Client: My target is a PH domain-containing protein from Paenibacillaceae, possibly just one domain of it, and my binder is a nanobody.

Target: MALFASGENREKHIQQLQEFLFEGEQIERTYGLSSNFVALTNKRLIYVGKIPLSKQTQVTTIPYSKIEEIGFEITGNFSLTNKINVTTRAGKHELEFDKAANIKEFYINLSRHIC

Starting nanobody: QVKLEESGGGSVQTGGSLRLTCAASGRTSILALMGWFRQAPGKEREFVSGINWSDGSTGYADSVKGRFTISRDNAKNTVDLQMNSLKPEDTAIYYCAAGVVRIDYTSEKLYVYWGQGTQVTVSS

Structure prediction before any mutation:
């Protein structure tokens, strides 16, 4: 594995997430977001973030089968942003990745799970 | 929720062999990695050997390659480390560790469950 600045699999995110795994579930990858993180497991997408104006952390499950679209945002000069939208019947979930995160890898890996 | 217990440590002379065993109990179905780390007095804990549950691949630190062998017994929920041709510099506390991320058994940060450690002492 090449040595580089890590936006993936941060120890604190893995420590937080492991208690929410069910039988037979393993983490494939975590990705840092601007204020929290998102994880891909062999079963689901898990979004971990804080509720605004609250000390509480929300852990949200999005089953891969419930994801209808994944969208990359681009600028008018065709440069990629740090945002990916994940669309379900319940709505659009905007994921804002921190600068260290490999956004292209996330898009490809999530696409692999839903297609 | 996962408990790891090491056994098989002890004292041996240079050139000798020991076999360490790590027994996992509890929610073992979430485990994706198992490995061995060691910490010599006054030094940082270092990776020794690991095994990836998903593809069965194994890896070793350069300092033990060819002398140590890691193996898994799914029926017993154990991982063994066979240590041959032991040297005084192998003296350390050996820790069994397990992780829940499917990738990269060499990174200590991916291991979330740890045993209490077993002492291995190699005398001249």
């Amino acid at each position: 594995m090449a040595l580089f600045a890590s936006g993936e699999n941060r120890e604190k995110h893995i420590q937080q997430l492991q208690e929410f795994l069910f039988e037979g579930e393993q983490i494939e990858r975590t990705y840092g977001l601007s204020s929290n993180f998102v994880a891909l497991t062999n079963k689901r997408l898990i979004y971990v973030g804080k509720i605004p104006l609250s000390k509480q952390t929300q852990v949200t499950t999005i089953p891969y089968s419930k994801i209808e679209e994944i969208g990359f945002e681009i600028t008018g000069n065709f440069s990629l942003t740090n945002k990916i939208n994940v669309t379900t019947r319940a709505g659009k979930h905007e994921l804002e990745f921190d600068k260290a995160a490999n956004i292209k890898e996330f898009y490809i890996n999530l696409s692999r799970h839903i297609c | 929720q996962v408990k790891l217990e090491e056994s098989g440590g002890g004292s041996v002379q240079t050139g000798g062999s020991l076999r360490l065993t790590c027994a996992a109990s509890g929610r073992t179905s979430i485990l994706a990695l198992m490995g061995w780390f060691r910490q010599a007095p006054g030094k940082e804990r270092e990776f020794v050997s690991g095994i990836n549950w998903s593809d069965g691949s194994t890896g070793y630190a350069d300092s033990v390659k060819g002398r140590f062998t890691i193996s898994r017994d799914n029926a017993k929920n154990t991982v063994d480390l066979q240590m041959n041709s032991l040297k005084p510099e192998d003296t350390a506390i050996y820790y069994c560790a397990a992780g829940v991320v499917r990738i990269d058994y060499t990174s200590e940060k991916l291991y979330v469950y740890w045993g209490q450690g077993t002492q291995v002492t190699v005398s001249s």

How does it sit?

Consultant: It binds through CDR1 and CDR3. Numbering each chain sequentially, nanobody Val100 and Arg102 form backbone hydrogen bonds with the target's strand residue Ile27, and Arg102 makes a salt bridge to target Glu28. CDR3 also reaches a target helix at Ile14, Gln15 and Gln18, while CDR1 meets the stretch from Leu21 to Gln26. All structures and binding effects here are computational predictions that experiments would have to confirm.

Client: With that as the baseline, what does Ser29Ala do in the nanobody's CDR1?

Consultant: The mutant is predicted to bind more weakly. Ser29 hydrogen-bonds to target Glu23 and the backbone of Gly24. Alanine has no reliable pose, but the missing hydroxyl is a likely cause.

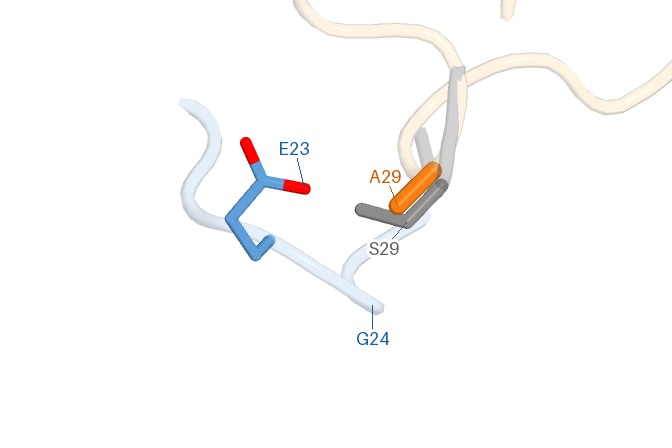
Ser29Ala near target Glu23 and Gly24, with the old side chain gray, the new one orange and target residues blue. Here and below, any dashes link polar atoms that lie close in one sampled model; the description keeps to bonds found in a majority of the models.

Client: What about Ala32Val in CDR1 with Arg102Asp in CDR3?

Consultant: That scores below the baseline, and its placement is uncertain. Ala32 rests against target Gln26, where valine may be too bulky, and aspartate could repel Glu28, which Arg102 attracts. Either might be responsible.

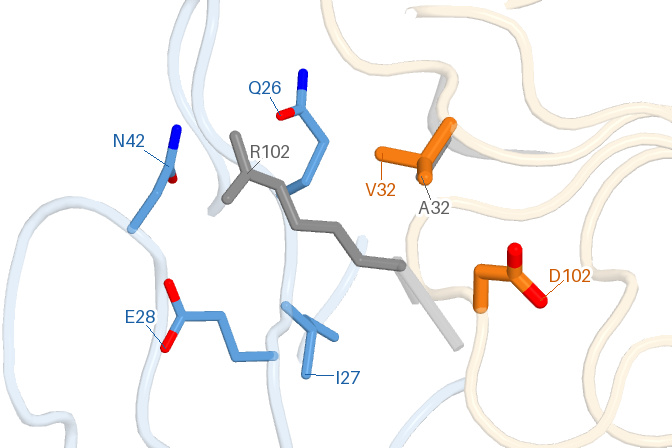
Arg102Asp and Ala32Val, overlaid on the earlier pose, with target Gln26, Ile27, Glu28 and Asn42.

Client: And Leu31Gln, also in CDR1?

Consultant: Weaker binding is predicted. Leu31 only grazes target Gln26 and the mutant has no dependable pose, so contacts don't explain it.

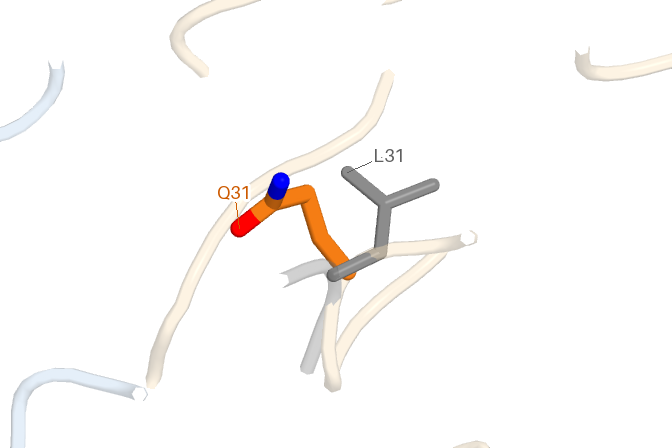
Leu31Gln overlaid on the earlier pose, with no target residue close enough to draw.

Client: How do Arg102Trp and Asp104Tyr fare together in CDR3?

Consultant: They score below the baseline, with no clear binding geometry. Arg102 hydrogen-bonds to target Gln26 and pairs with Glu28, whereas tryptophan is bulky and uncharged. Asp104 has no stable target contact, though its substitution could still contribute.

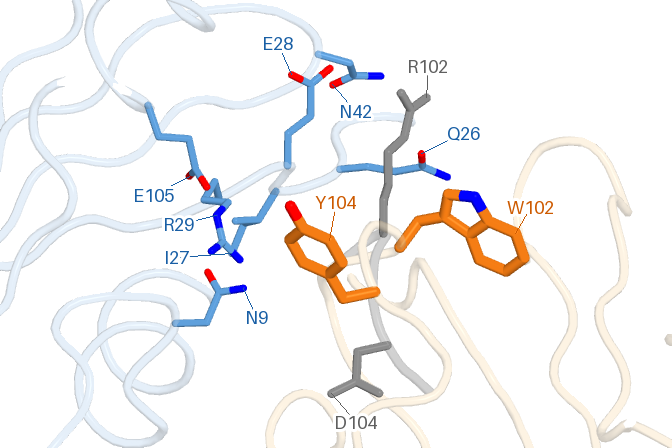
Arg102Trp and Asp104Tyr amid target residues including Gln26, Glu28 and Asn42.

Client: What happens with Val100Pro and Tyr113Asn, both in CDR3?

Consultant: This mutant is predicted to bind more tightly and becomes the baseline. Pro100 keeps valine's contacts with target Leu21 and Ile27, including the backbone hydrogen bond, and adds Ile14 and Gln18. Asn113 hydrogen-bonds to Gln18 as tyrosine does.

Elsewhere, nanobody Ile30 and Val112 gain packing on target Gln18 and Ile14 respectively, and a backbone bond to Gln26 passes from nanobody Ser29 to Leu31. Proline's ring may fill this largely hydrophobic patch better, but neither substitution is tested alone.

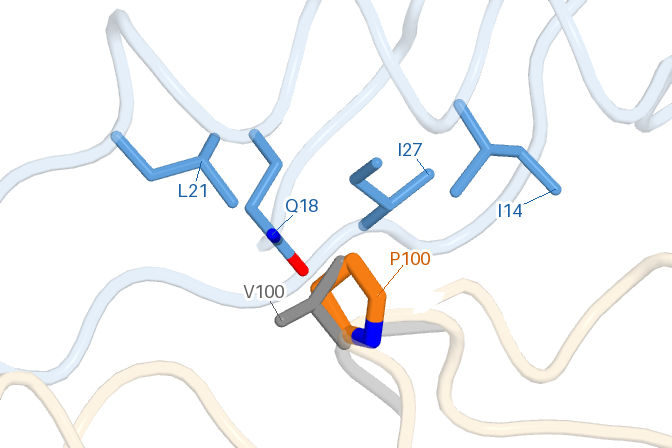
Val100Pro with target Ile14, Gln18, Leu21 and Ile27.

Client: What does Arg27Lys do in CDR1?

Consultant: It scores above the baseline and is carried forward. Arginine hydrogen-bonds to the target backbone at Gln18 and Leu21, lysine only at Leu21. Nanobody Arg102 also trades packing on Ile27 for Asn42. Both side chains can donate to backbone carbonyls, and the contacts don't show why lysine is preferred.

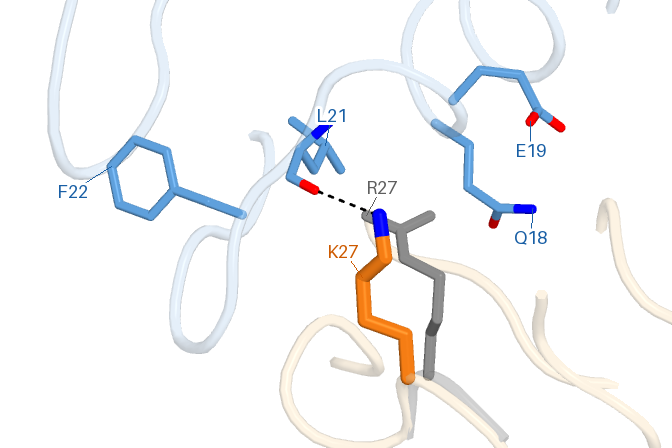
Arg27Lys with target Gln18, Glu19, Leu21 and Phe22.

Client: And Ser29Tyr?

Consultant: Predicted binding is much weaker, and the pose is unresolved. Ser29 hydrogen-bonds to the backbone of target Gly24, and tyrosine would hold its hydroxyl much farther out. Together with alanine, this suggests the loop suits a side chain both small and polar.

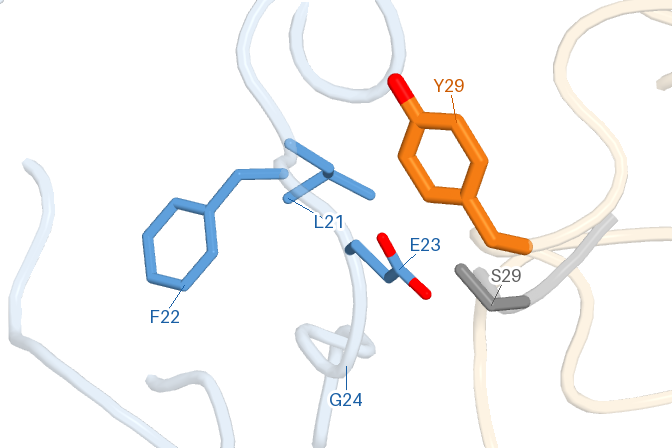
Ser29Tyr beside target Leu21, Phe22, Glu23 and Gly24.

Client: How about Ile30Tyr in CDR1 with Pro100Thr?

Consultant: The pair scores far below the baseline, without a trustworthy pose. Ile30 and Pro100 both lie against target Gln18 and Leu21. Tyrosine may crowd that shared patch, or threonine may cover it poorly.

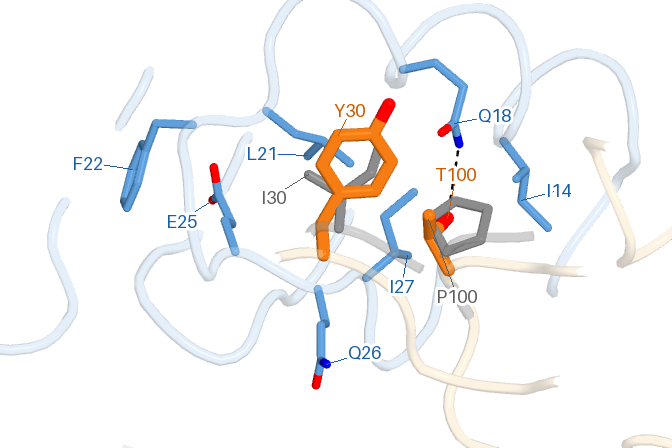
Pro100Thr and Ile30Tyr with target residues including Ile14, Gln18, Leu21 and Ile27.

Client: What of Arg102Lys with Val112Ala in CDR3?

Consultant: That mutant is predicted to bind far more weakly and cannot be placed reliably. Lysine keeps the charge but lacks the broad guanidinium group that Arg102 lays near target Gln26 and Asn42. Alanine offers less surface than Val112 to target Ile14 and Gln15. Either loss could matter.

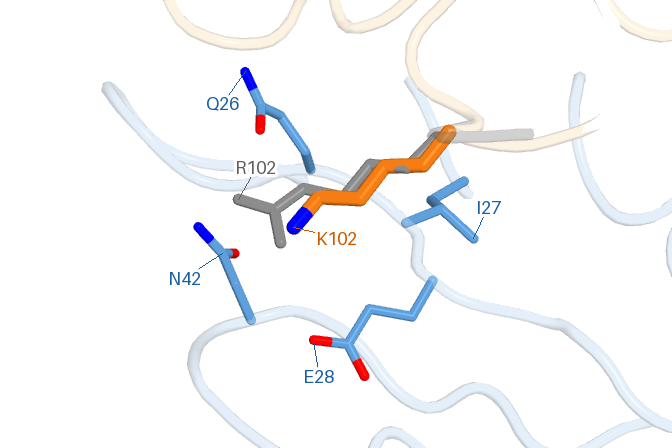
Arg102Lys with target Gln26, Ile27, Glu28 and Asn42.

Client: And Lys27Arg with Leu33Ile, both in CDR1?

Consultant: They score about level with the baseline, which stays. Arginine restores the bond to target Gln18's backbone alongside Leu21, and nanobody Ser29 gains contact with Glu23. Neither residue at 33 holds a steady target contact. Again, the extra hydrogen bond brings no evident advantage.

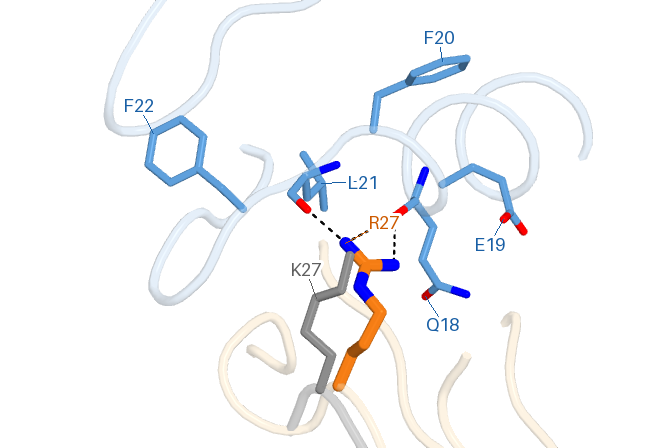
Lys27Arg with target residues Gln18 through Phe22.

Client: What do Ile30Phe and Arg102Phe do?

Consultant: Much weaker binding is predicted, with no convincing pose. A phenyl ring may fit target Gln18 and Leu21 less well than Ile30 does, and it cannot reproduce Arg102's side-chain polar interactions. Their effects can't be separated.

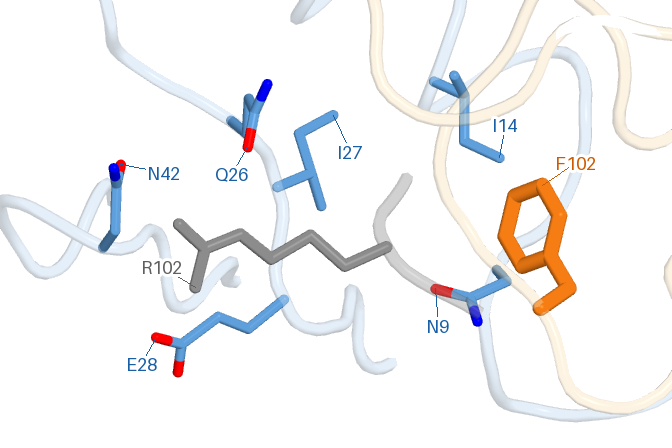
Arg102Phe overlaid on the earlier pose, with target residues including Gln26, Glu28 and Asn42.

Client: How does Leu33Ile fare with Ser54Asn in CDR2?

Consultant: This mutant scores above the baseline and replaces it. Neither original residue has a lasting target contact, nor does Ile33, but Asn54 hydrogen-bonds to target Gln26. Its longer amide side chain plausibly bridges a gap that serine cannot, though Ile33 may help indirectly.

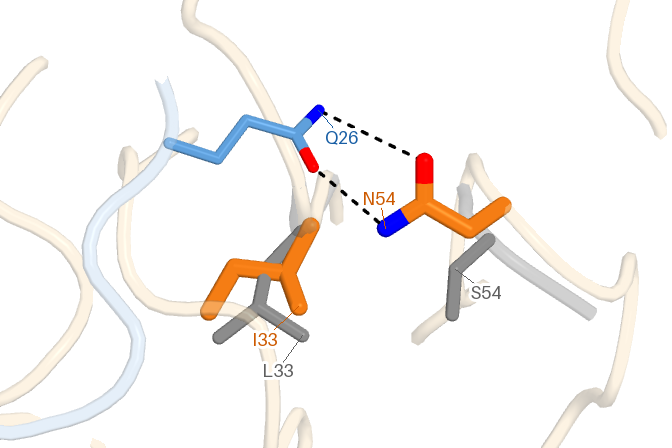
Ser54Asn and Leu33Ile with target Gln26.

Client: What about Leu110Ile in CDR3?

Consultant: It is predicted to bind more weakly. Leucine packs against the target's loop residue Asn9, while isoleucine touches helical Ile14 instead. Branching nearer the backbone apparently gives a poorer fit.

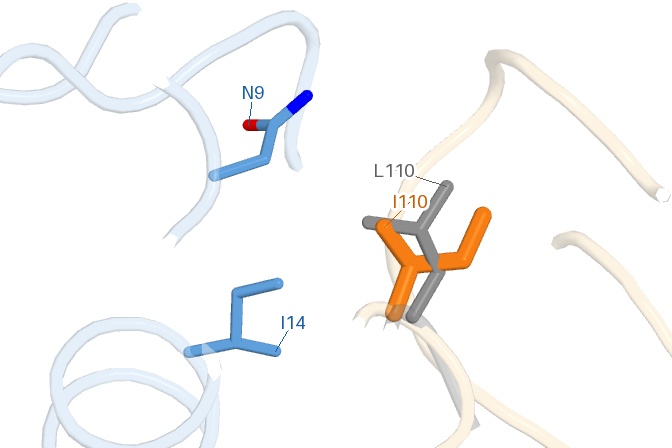
Leu110Ile with target Asn9 and Ile14.

Client: And Ala32Gln with Leu110Thr?

Consultant: The score falls far below the baseline, and the geometry is uncertain. Glutamine may not fit where Ala32 meets target Gln26. Threonine, branched near the backbone like isoleucine, may lose Leu110's contact with Asn9. Either or both could be the cause.

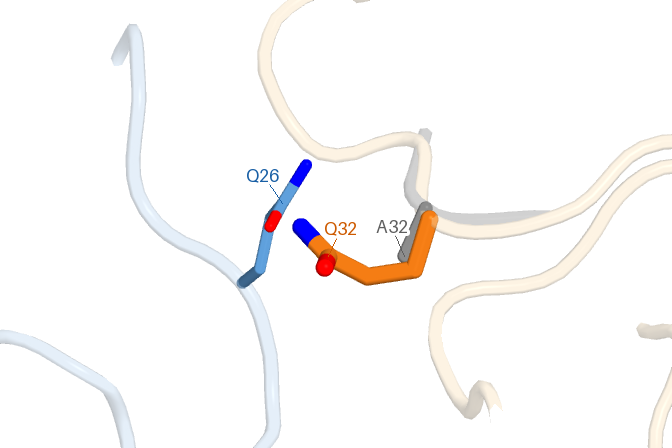
Ala32Gln overlaid on the earlier pose, with target Gln26.

Client: What does Asn54Ile do?

Consultant: It scores below the baseline. Isoleucine packs on target Gln26 but cannot keep asparagine's hydrogen bond. Nanobody Leu31 and Arg102 also lose their bonds to Gln26, although Ser29 regains one. This single substitution suggests that Asn54 supports a polar network there.

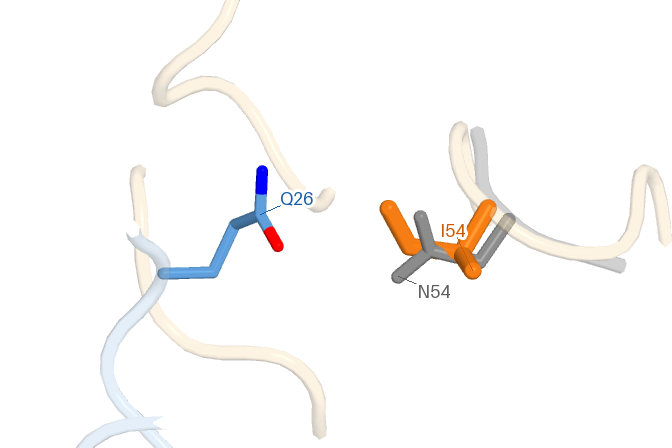
Asn54Ile with target Gln26.

Client: And Ile103Gly in CDR3?

Consultant: The mutant is predicted to bind more tightly and becomes the baseline. Ile103 only brushes target Asn9, Glu28 and Arg29, and glycine makes no steady contact. Removing a hydrophobic group from polar surroundings, or freeing the backbone beside Arg102, might help, but the contacts don't settle it.

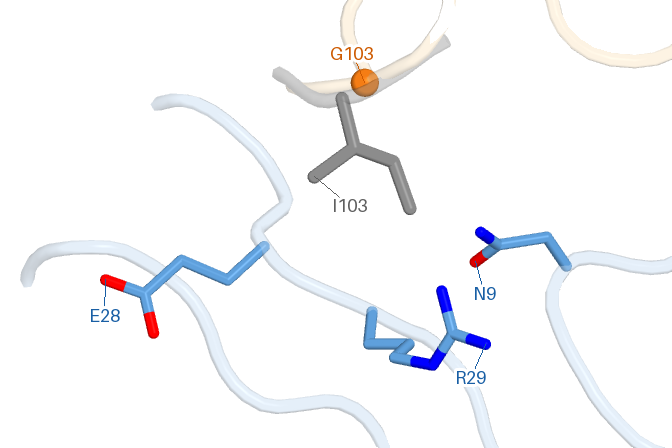
Ile103Gly with target Asn9, Glu28 and Arg29.

Client: Which design comes out best overall?

Consultant: The one carrying Arg27Lys, Leu33Ile, Ser54Asn, Val100Pro, Ile103Gly and Tyr113Asn. It scores far above the start, with a confidently modelled interface.

Final nanobody: QVKLEESGGGSVQTGGSLRLTCAASGKTSILAIMGWFRQAPGKEREFVSGINWNDGSTGYADSVKGRFTISRDNAKNTVDLQMNSLKPEDTAIYYCAAGPVRGDYTSEKLYVNWGQGTQVTVSS

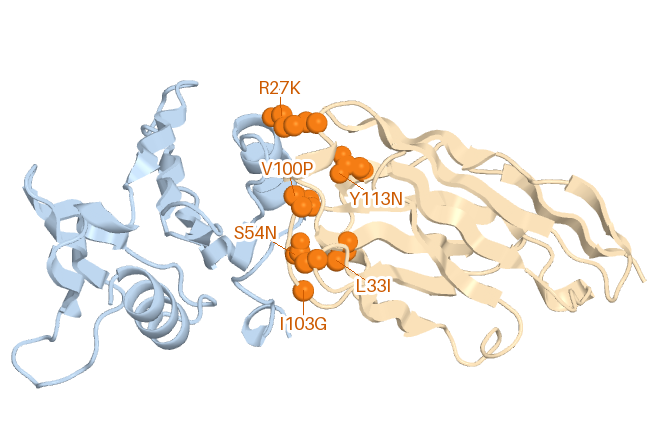
The final complex, with the target pale blue, the nanobody pale orange and the side chains that differ from the start as orange spheres.

Client: So what does this target want from a binder?

Consultant: The predictions favor compact nonpolar side chains over target Ile14, Gln18, Leu21 and Ile27, supplied by nanobody Ile30, Pro100, Val101 and Val112. Nanobody Pro100 and Arg102 anchor the backbone to Ile27. Target Gln26 suits hydrogen-bonding partners, namely Asn54, Arg102 and Leu31's backbone, with little Ala32 alongside. Arg102 also complements target Glu28's charge.

Around the edges, they favor the nanobody's Lys27 and small, polar Ser29 against the target's loop backbone, Leu110 against Asn9, Asn113 bonding to Gln18, and glycine at 103.

They disfavor alanine or tyrosine at nanobody position 29, glutamine at 31, and isoleucine at 54 or 110. Aromatics at 30, larger residues at 32 and replacements for Arg102 also look best avoided, though that evidence comes only from double mutants.